# Fitting a nanobody to the helix and strand of a DUF960 protein

A leucine on one of the target's helices lies in the middle of this site, with nanobody side chains gathered around it. The target is a DUF960 domain-containing protein from Eubacteriales, possibly just one domain of it, and the binder is a 112-residue nanobody (VHH). All structures and binding outcomes here are computational estimates, and none has been measured.

Target sequence: MFDKERYITRGIMEQINPLIYLILWEMLDEKDVEEKDYLQVFDLKISEEEEGLQEIIHTQEKYNNSMKFYTNFGVNAKVYVIDTGESETMFLEGEL

Starting nanobody: EVQLVESGGGLVQAGGSLRLSCVASGISIENDFLAWYRQPPGNERDWVATILNEDTAYADSVKGRFTVSRDNAKNTLYLQMNSLEPEDTATYYCWDRPNDIWGQGTLVTVSS

Co-folded model of the target and the binder:
């Protein structure tokens, strides 16, 4: 799972800076879980307390991880990645 | 024949500065997602900074002290490290995401 052709939707392309959605792919590729679920969830939040701080919470069923970094192009969004058996697609909440 | 070569590491006193270089050969790194990582002695490799075109992102531990940049004419990625602390002691690696290539690393030692 998660070793297939990768796609992003128009919604991702239009709303999420490429540096950020590429970071989501790198978080998904981390080796911290023995087995990945078919659905990955990323909760992106711009910090209300610290200027320029992007927070990302990555979750699947029994696992979570987080990342924080400073950027000028942060976004609030909920992003999914789904493995459909033929491809891996990144999309926004409500898009599919 | 495709490779990344880091240089610029060395011994420096706390509060000092260093500039690391990562020279690419056999590929163009223009418009690539490029990153610096570091591995402190006896620890796991940690992400430091990323650049894609003009966009940058920094780890909390280096914000305000480190600056990543790229010179496309020289096919080189840079890391300017200011206000160095002993905790910055590590081997620093550059990474080119599209080609999944790492450099061999350059050692930075910050003494108090």
């Amino acid at each position: 799972m998660f070793d297939k052709e990768r796609y992003i939707t128009r919604g991702i392309m239009e709303q999420i800076n490429p540096l950020i959605y590429l970071i989501l792919w790198e978080m998904l590729d981390e080796k911290d879980v023995e087995e990945k679920d078919y659905l990955q969830v990323f909760d992106l939040k711009i910090s209300e307390e610290e200027e320029g701080l992007q927070e990302i919470i990555h979750t699947q069923e029994k696992y979570n991880n987080s990342m924080k970094f400073y950027t000028n192009f942060g976004v609030n969004a909920k992003v999914y990645v789904i493995d459909t058996g033929e491809s891996e697609t990144m999309f926004l909440e409500g898009e599919l | 024949e495709v490779q990344l070569v880091e240089s610029g590491g060395g011994l420096v006193q706390a509060g000092g500065s260093l500039r690391l270089s990562c020279v690419a050969s056999g590929i163009s790194i223009e418009n690539d997602f490029l990153a610096w990582y570091r591995q402190p002695p006896g620890n796991e490799r940690d992400w430091v900074a990323t650049i894609l075109n003009e966009d940058t992102a920094y780890a909390d531990s280096v914000k305000g002290r480190f600056t990543v940049s790229r010179d496309n004419a020289k096919n080189t990625l840079y890391l300017q490290m200011n206000s160095l602390e002993p905790e910055d002691t590590a081997t620093y690696y550059c990474w080119d995401r599209p080609n999944d290539i790492w450099g061999q690393g350059t050692l930075v030692t910050v003494s108090s």

Numbering runs sequentially along each chain and follows no antibody scheme. The central leucine is target Leu19, which forms a hydrophobic helix face with Pro18, Leu22 and Ile23, followed by the acidic Glu26. Alongside runs a target strand carrying Met67, Phe69, Tyr70 and Thr71, which leads into a loop with Asn72 and Phe73.

The nanobody covers the helix with CDR1 and CDR2, meets the strand with CDR2 and the framework, and reaches Glu26 with CDR3. Each variant is built on and compared with the reference, meaning the best design so far.

## The helix face and the neighboring strand

F33W+A57E changes the binder's Phe33, which rests on target Leu19, Leu22 and Ile23, and Ala57, which sits against Leu19 and Phe69. Predicted affinity is far lower, and the complex cannot be modelled reliably. Tryptophan may be too bulky, or glutamate may bury a charge among hydrophobic groups. The pair does not separate these explanations.

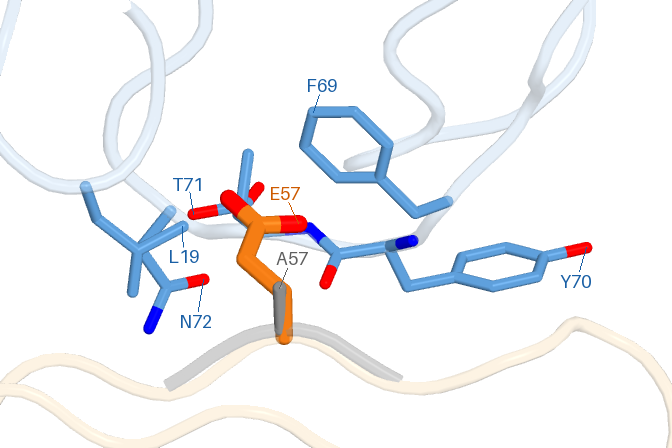
A57E laid onto the reference pose near target Leu19, Phe69 and Tyr70, with the old side chain gray, the new one orange and target residues blue. Dashes in these pictures mark polar contacts in a single prediction; the text counts only contacts that most of the models share.

A59T alters a binder alanine that only grazes target Tyr70. Predicted affinity is essentially unchanged. Threonine makes the same marginal contact, so its extra atoms probably find little to interact with.

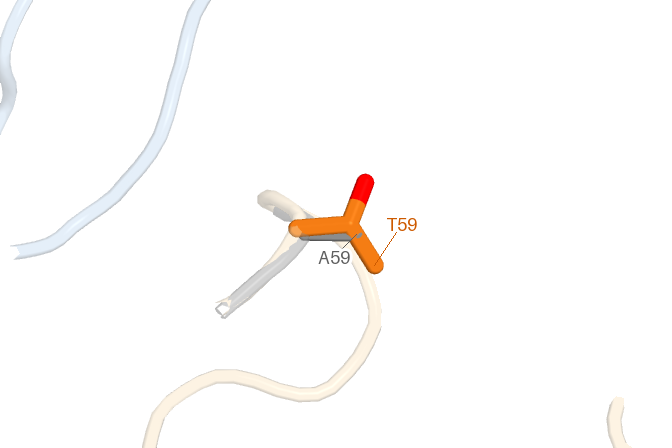
A59T, with no target residue near enough to be drawn.

Y58N replaces the binder's Tyr58, whose backbone hydrogen-bonds to the backbone of target Tyr70. The complex is predicted to be about as stable as before. Asparagine keeps that bond, which uses no side-chain atoms, so the ring seems dispensable in this design.

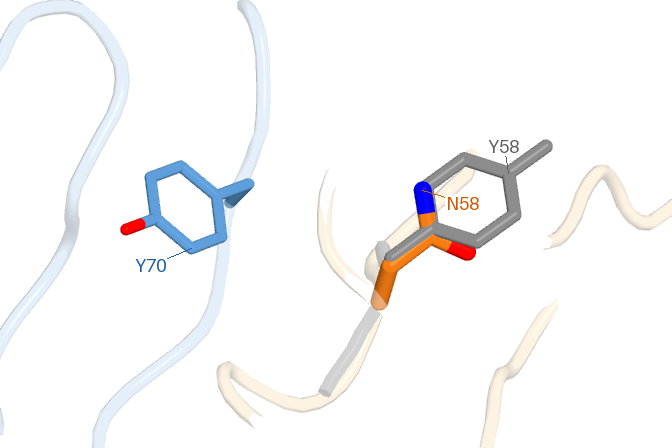
Y58N beside target Tyr70.

## The CDR2 turn near Asn17

F33I+D55Y+T56S+Y58I changes Phe33 on the helix face along with three CDR2 residues. Asp55 hydrogen-bonds to target Asn17 and touches Leu19 and Phe73, while Thr56 and Tyr58 form backbone hydrogen bonds with Thr71 and Tyr70, respectively. The set is predicted to destabilize the complex severely, leaving no dependable binding geometry. Losing the Phe33 ring or crowding the turn with tyrosine could be responsible, but neither is tested alone.

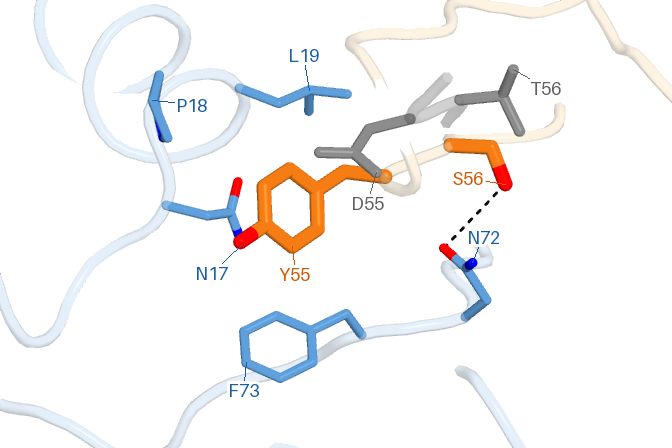
D55Y and T56S near target Asn17, Leu19, Asn72 and Phe73.

L52A+D55T+Y58V+W95F again changes binder Asp55, next to target Asn17, and Tyr58, paired with Tyr70. It also shrinks Leu52, which covers target Pro18 and Leu19, and Trp95, which leans on Glu26. Predicted affinity falls steeply, and no trustworthy pose emerges. All four side chains get smaller or shorter, so the cause may be a cumulative loss of packing.

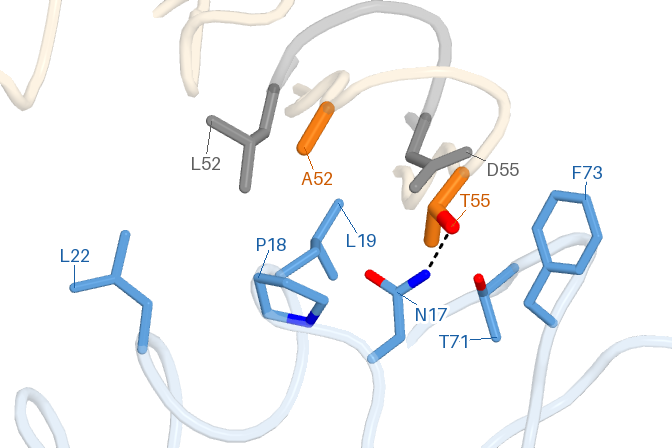
D55T and L52A around target Asn17, Pro18, Leu19 and Leu22.

L52I+D55L is confined to the binder's leucine over target Pro18 and Leu19 and its aspartate bonded to Asn17. Here too predicted affinity is much lower, with the nanobody's placement uncertain. Isoleucine branches closer to the backbone than leucine and may fit poorly at 52, alone or beside the new Leu55. There are no reliable contacts to check this against.

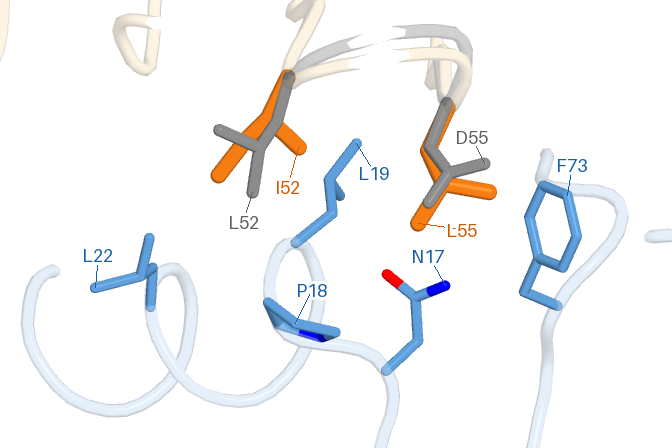
L52I and D55L laid onto the reference pose near target Asn17, Pro18, Leu19 and Phe73.

## The flanks at Tyr70 and Glu26

Y58W enlarges the binder residue that pairs, backbone to backbone, with target Tyr70. Predicted affinity hardly moves. Tryptophan keeps the hydrogen bond and adds packing on Tyr70 and Thr71, and binder Lys63 gains a salt bridge to target Glu50. These peripheral contacts may be too exposed to solvent to count for much.

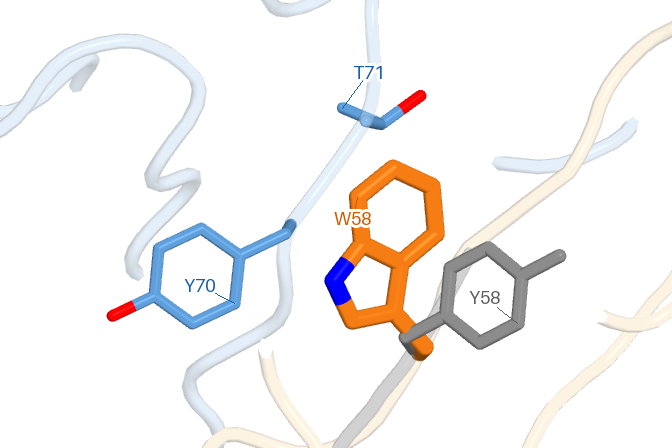
Y58W alongside target Tyr70 and Thr71.

W95G+R97V removes both CDR3 side chains that rest on target Glu26. Arg97 also forms a salt bridge with it, although close to the target's like-charged Arg6. The pair is predicted to destabilize the complex, though less drastically than the earlier losses. Gly95 makes no consistent contact, and Val97 touches Glu26 without pairing with its charge. Any relief from repulsion by Arg6 apparently fails to repay the lost packing and salt bridge. The starting design remains the reference.

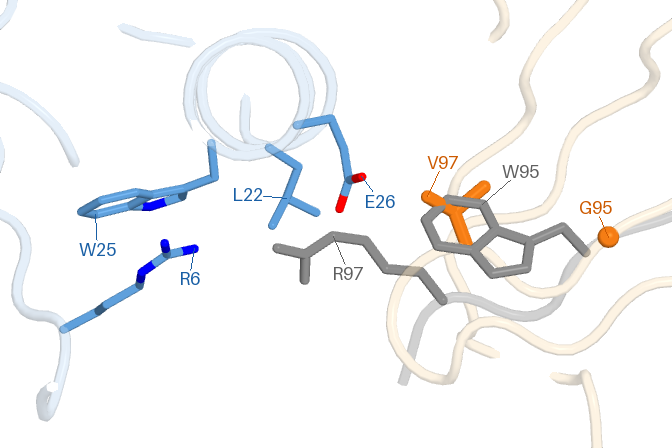
R97V and W95G near target Arg6, Leu22, Trp25 and Glu26.

## Around Leu19 and Phe73

T50I+L52M+Y58I+A59T changes binder Thr50, which touches target Leu19, and Leu52, on Pro18 and Leu19. It also changes Tyr58, backbone-paired with Tyr70, and Ala59, which just brushes that residue. This combination is predicted to stabilize the complex and becomes the reference.

Ile50 now reaches target Ile23 as well as Leu19, and Met52 extends to Leu22. Positions 58 and 59 keep their old contacts, while binder Ala57 loses touch with Leu19. Fuller coverage of the helix is the likeliest explanation: isoleucine replaces a hydroxyl with hydrocarbon, and methionine is long and flexible enough to follow the surface. No substitution can be credited individually.

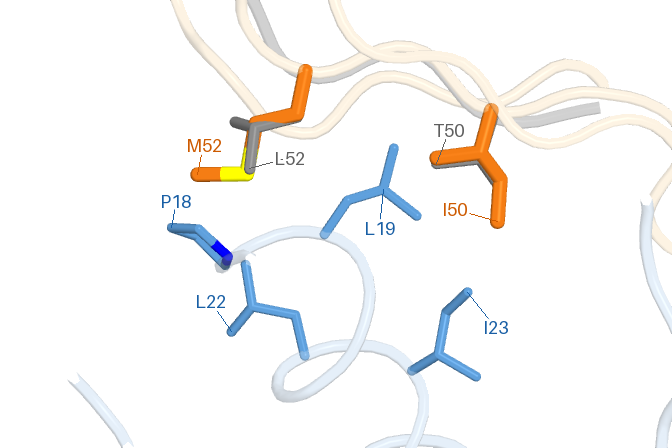
L52M and T50I against target Pro18, Leu19, Leu22 and Ile23.

F33V+D55Q+I58F+R97S spans the interface. It replaces binder Phe33 on the helix face, Asp55 against target Asn17 and Phe73, Ile58 paired with Tyr70, and Arg97 in its salt bridge to Glu26. Predicted affinity drops sharply, and the model offers no credible arrangement of the two chains. Giving up the aromatic ring and the charge pair together is a plausible cause, though the other substitutions may contribute.

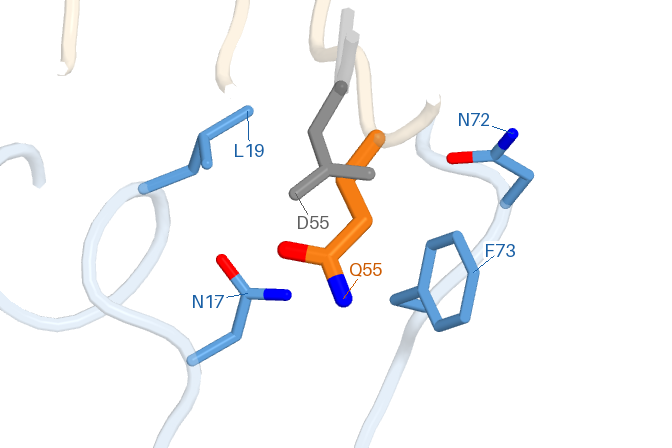
D55Q among target Asn17, Leu19, Asn72 and Phe73.

D55L, now by itself, replaces the binder aspartate that hydrogen-bonds to target Asn17 and touches Phe73. Predicted affinity is higher, and the substitution is carried forward. Leucine gives up the hydrogen bond but lies against Asn17, Leu19 and Phe73, while binder Glu54 and Thr56 gain backbone hydrogen bonds to target Asn72.

A nonpolar group probably suits this pocket better than a carboxylate, which is costly to strip of water. The same substitution was part of the unfavorable L52I+D55L, so that result likely reflects Ile52 or the earlier surroundings.

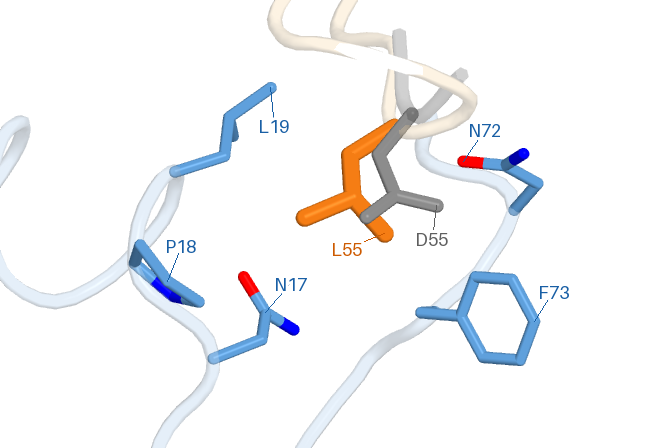
D55L near target Asn17, Leu19 and Phe73.

F33T+I50L+A57L+I58V changes binder Phe33 and Ile50, which share target Leu19 and Ile23, along with Ala57 by Phe69 and Ile58 opposite Tyr70. The complex is predicted to be strongly destabilized, and its structure is unresolved. Threonine may leave a gap over the helix, while leucine may overfill the space that alanine occupied.

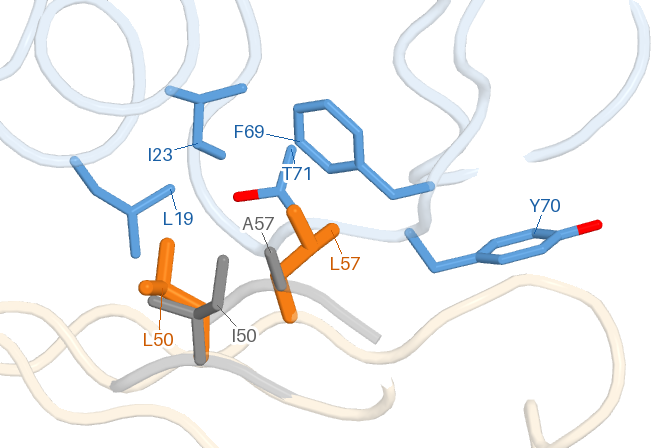
A57L and I50L laid onto the reference pose near target Leu19, Ile23 and Phe69.

## Across the helix and along the strand edge

F33V+R97Y replaces the binder's ring on target Leu19, Leu22 and Ile23 and its salt bridge to Glu26. Predicted affinity is far lower. The modelled interface rearranges: Val33 touches target Pro18 instead, Tyr97 and Trp95 move onto Leu22, and Met52 loses it. Binder Tyr37 takes up a hydrogen bond to Glu26, and Trp47 meets Ile23. The nanobody seems to settle in a poorer position without these two original side chains.

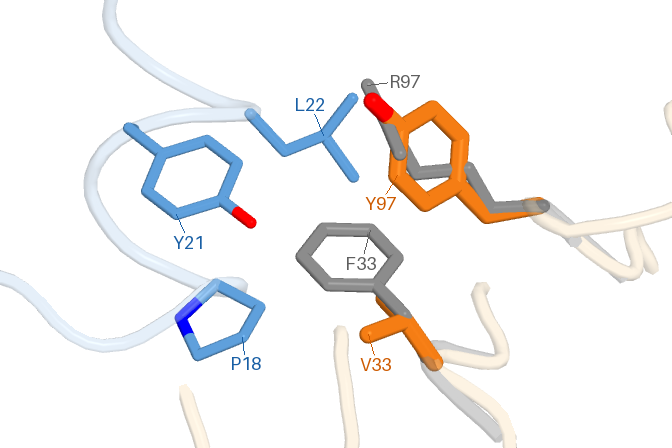
R97Y and F33V near target Pro18, Tyr21 and Leu22, with the old binder laid onto the new pose.

I58T changes only the binder side chain at the backbone pairing with target Tyr70. It is predicted to destabilize the complex greatly. The backbone bond survives, but binder Phe33 loses target Ile23, Met52 loses Leu19, and Asp60 loses its hydrogen bond to Tyr70 while picking up contact with Lys68.

The local contacts do not explain so large an effect. Polarity alone is an unconvincing reason, since asparagine was tolerated here in the starting design. The remodelled CDR2 may be more sensitive to this position.

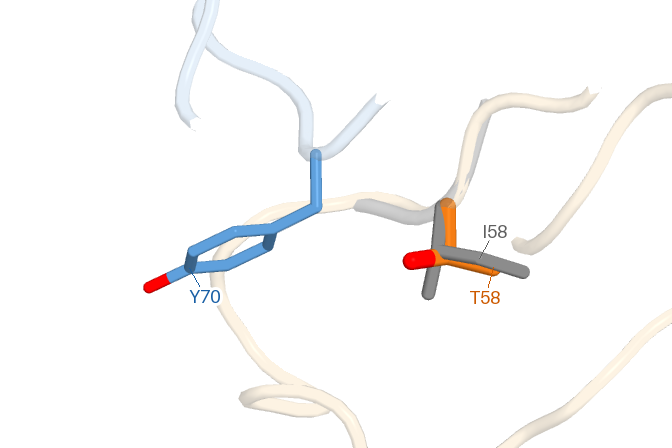
I58T next to target Tyr70.

L55A+P98G trims the binder leucine that contacts target Asn17, Leu19 and Phe73, and replaces a CDR3 proline that has no lasting target contact. Predicted affinity rises, making this the reference. Ala55 keeps Leu19 and Phe73 but leaves Asn17, binder Glu54 now rests on Phe73, and Gly98 stays clear of the target. A smaller residue may let the turn sit closer, or glycine may relax CDR3. The gain belongs to the pair.

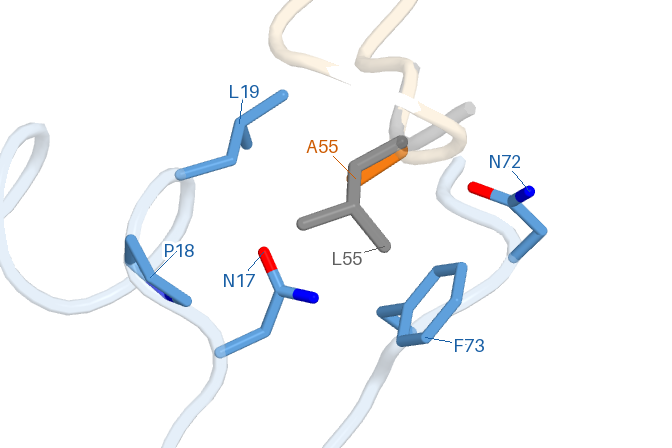
L55A near target Asn17, Leu19 and Phe73.

I50W+E54I replaces binder Ile50, on target Leu19 and Ile23, and Glu54, which touches Phe73 and makes a backbone hydrogen bond with Asn72. Predicted affinity is much lower, and no convincing complex forms in the model. Tryptophan may not fit in the packed center, or a branched isoleucine may distort the turn.

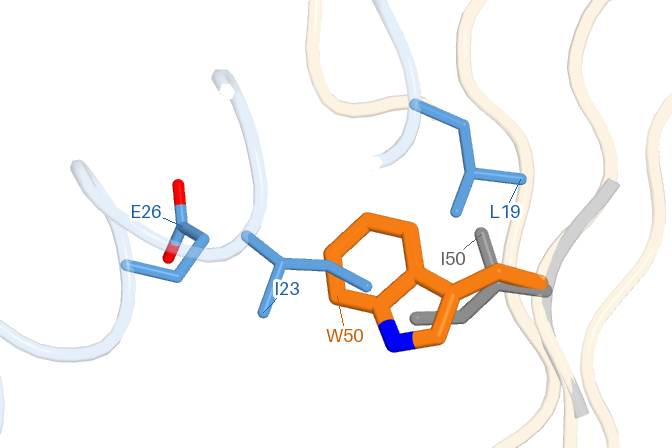
I50W laid onto the reference pose near target Leu19, Ile23 and Glu26.

## What this target wants

The best design is the L55A+P98G variant, which differs from the start by T50I+L52M+D55A+Y58I+A59T+P98G. Its interface is modelled with confidence, and its predicted affinity is far higher than that of the starting nanobody.

Final nanobody: EVQLVESGGGLVQAGGSLRLSCVASGISIENDFLAWYRQPPGNERDWVAIIMNEATAITDSVKGRFTVSRDNAKNTLYLQMNSLEPEDTATYYCWDRGNDIWGQGTLVTVSS

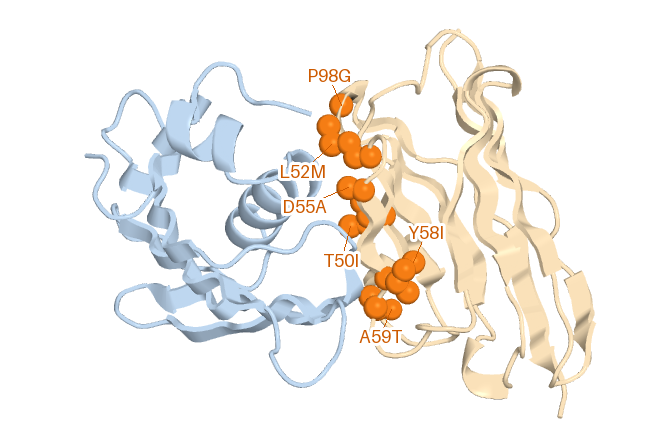
The whole final complex, with the target pale blue, the binder pale orange and side chains that differ from the start shown as orange spheres.

The predictions favor close hydrophobic coverage of target Leu19 and its helix neighbors, supplied by binder Phe33, Ile50 and Met52. Every variant that replaces Phe33 fares far worse, although each carries other substitutions too. At binder position 55, between target Leu19 and Phe73, they favor a nonpolar residue such as leucine or alanine over the original aspartate.

Along the target's strand and loop, the favored design uses backbone hydrogen bonds from binder Glu54, Thr56 and Ile58, supported by Trp47 on target Met67 and Phe69, and by Asp60 and Lys63 on Tyr70. At target Glu26, the predictions favor keeping the binder's large Trp95 and positive Arg97.

They argue against threonine at binder position 58 in the remodelled CDR2 and against stripping the CDR3 side chains. More tentatively, since the evidence comes from combined substitutions, they disfavor tryptophan at 50, isoleucine at 52, and anything bulky or charged in place of Ala57.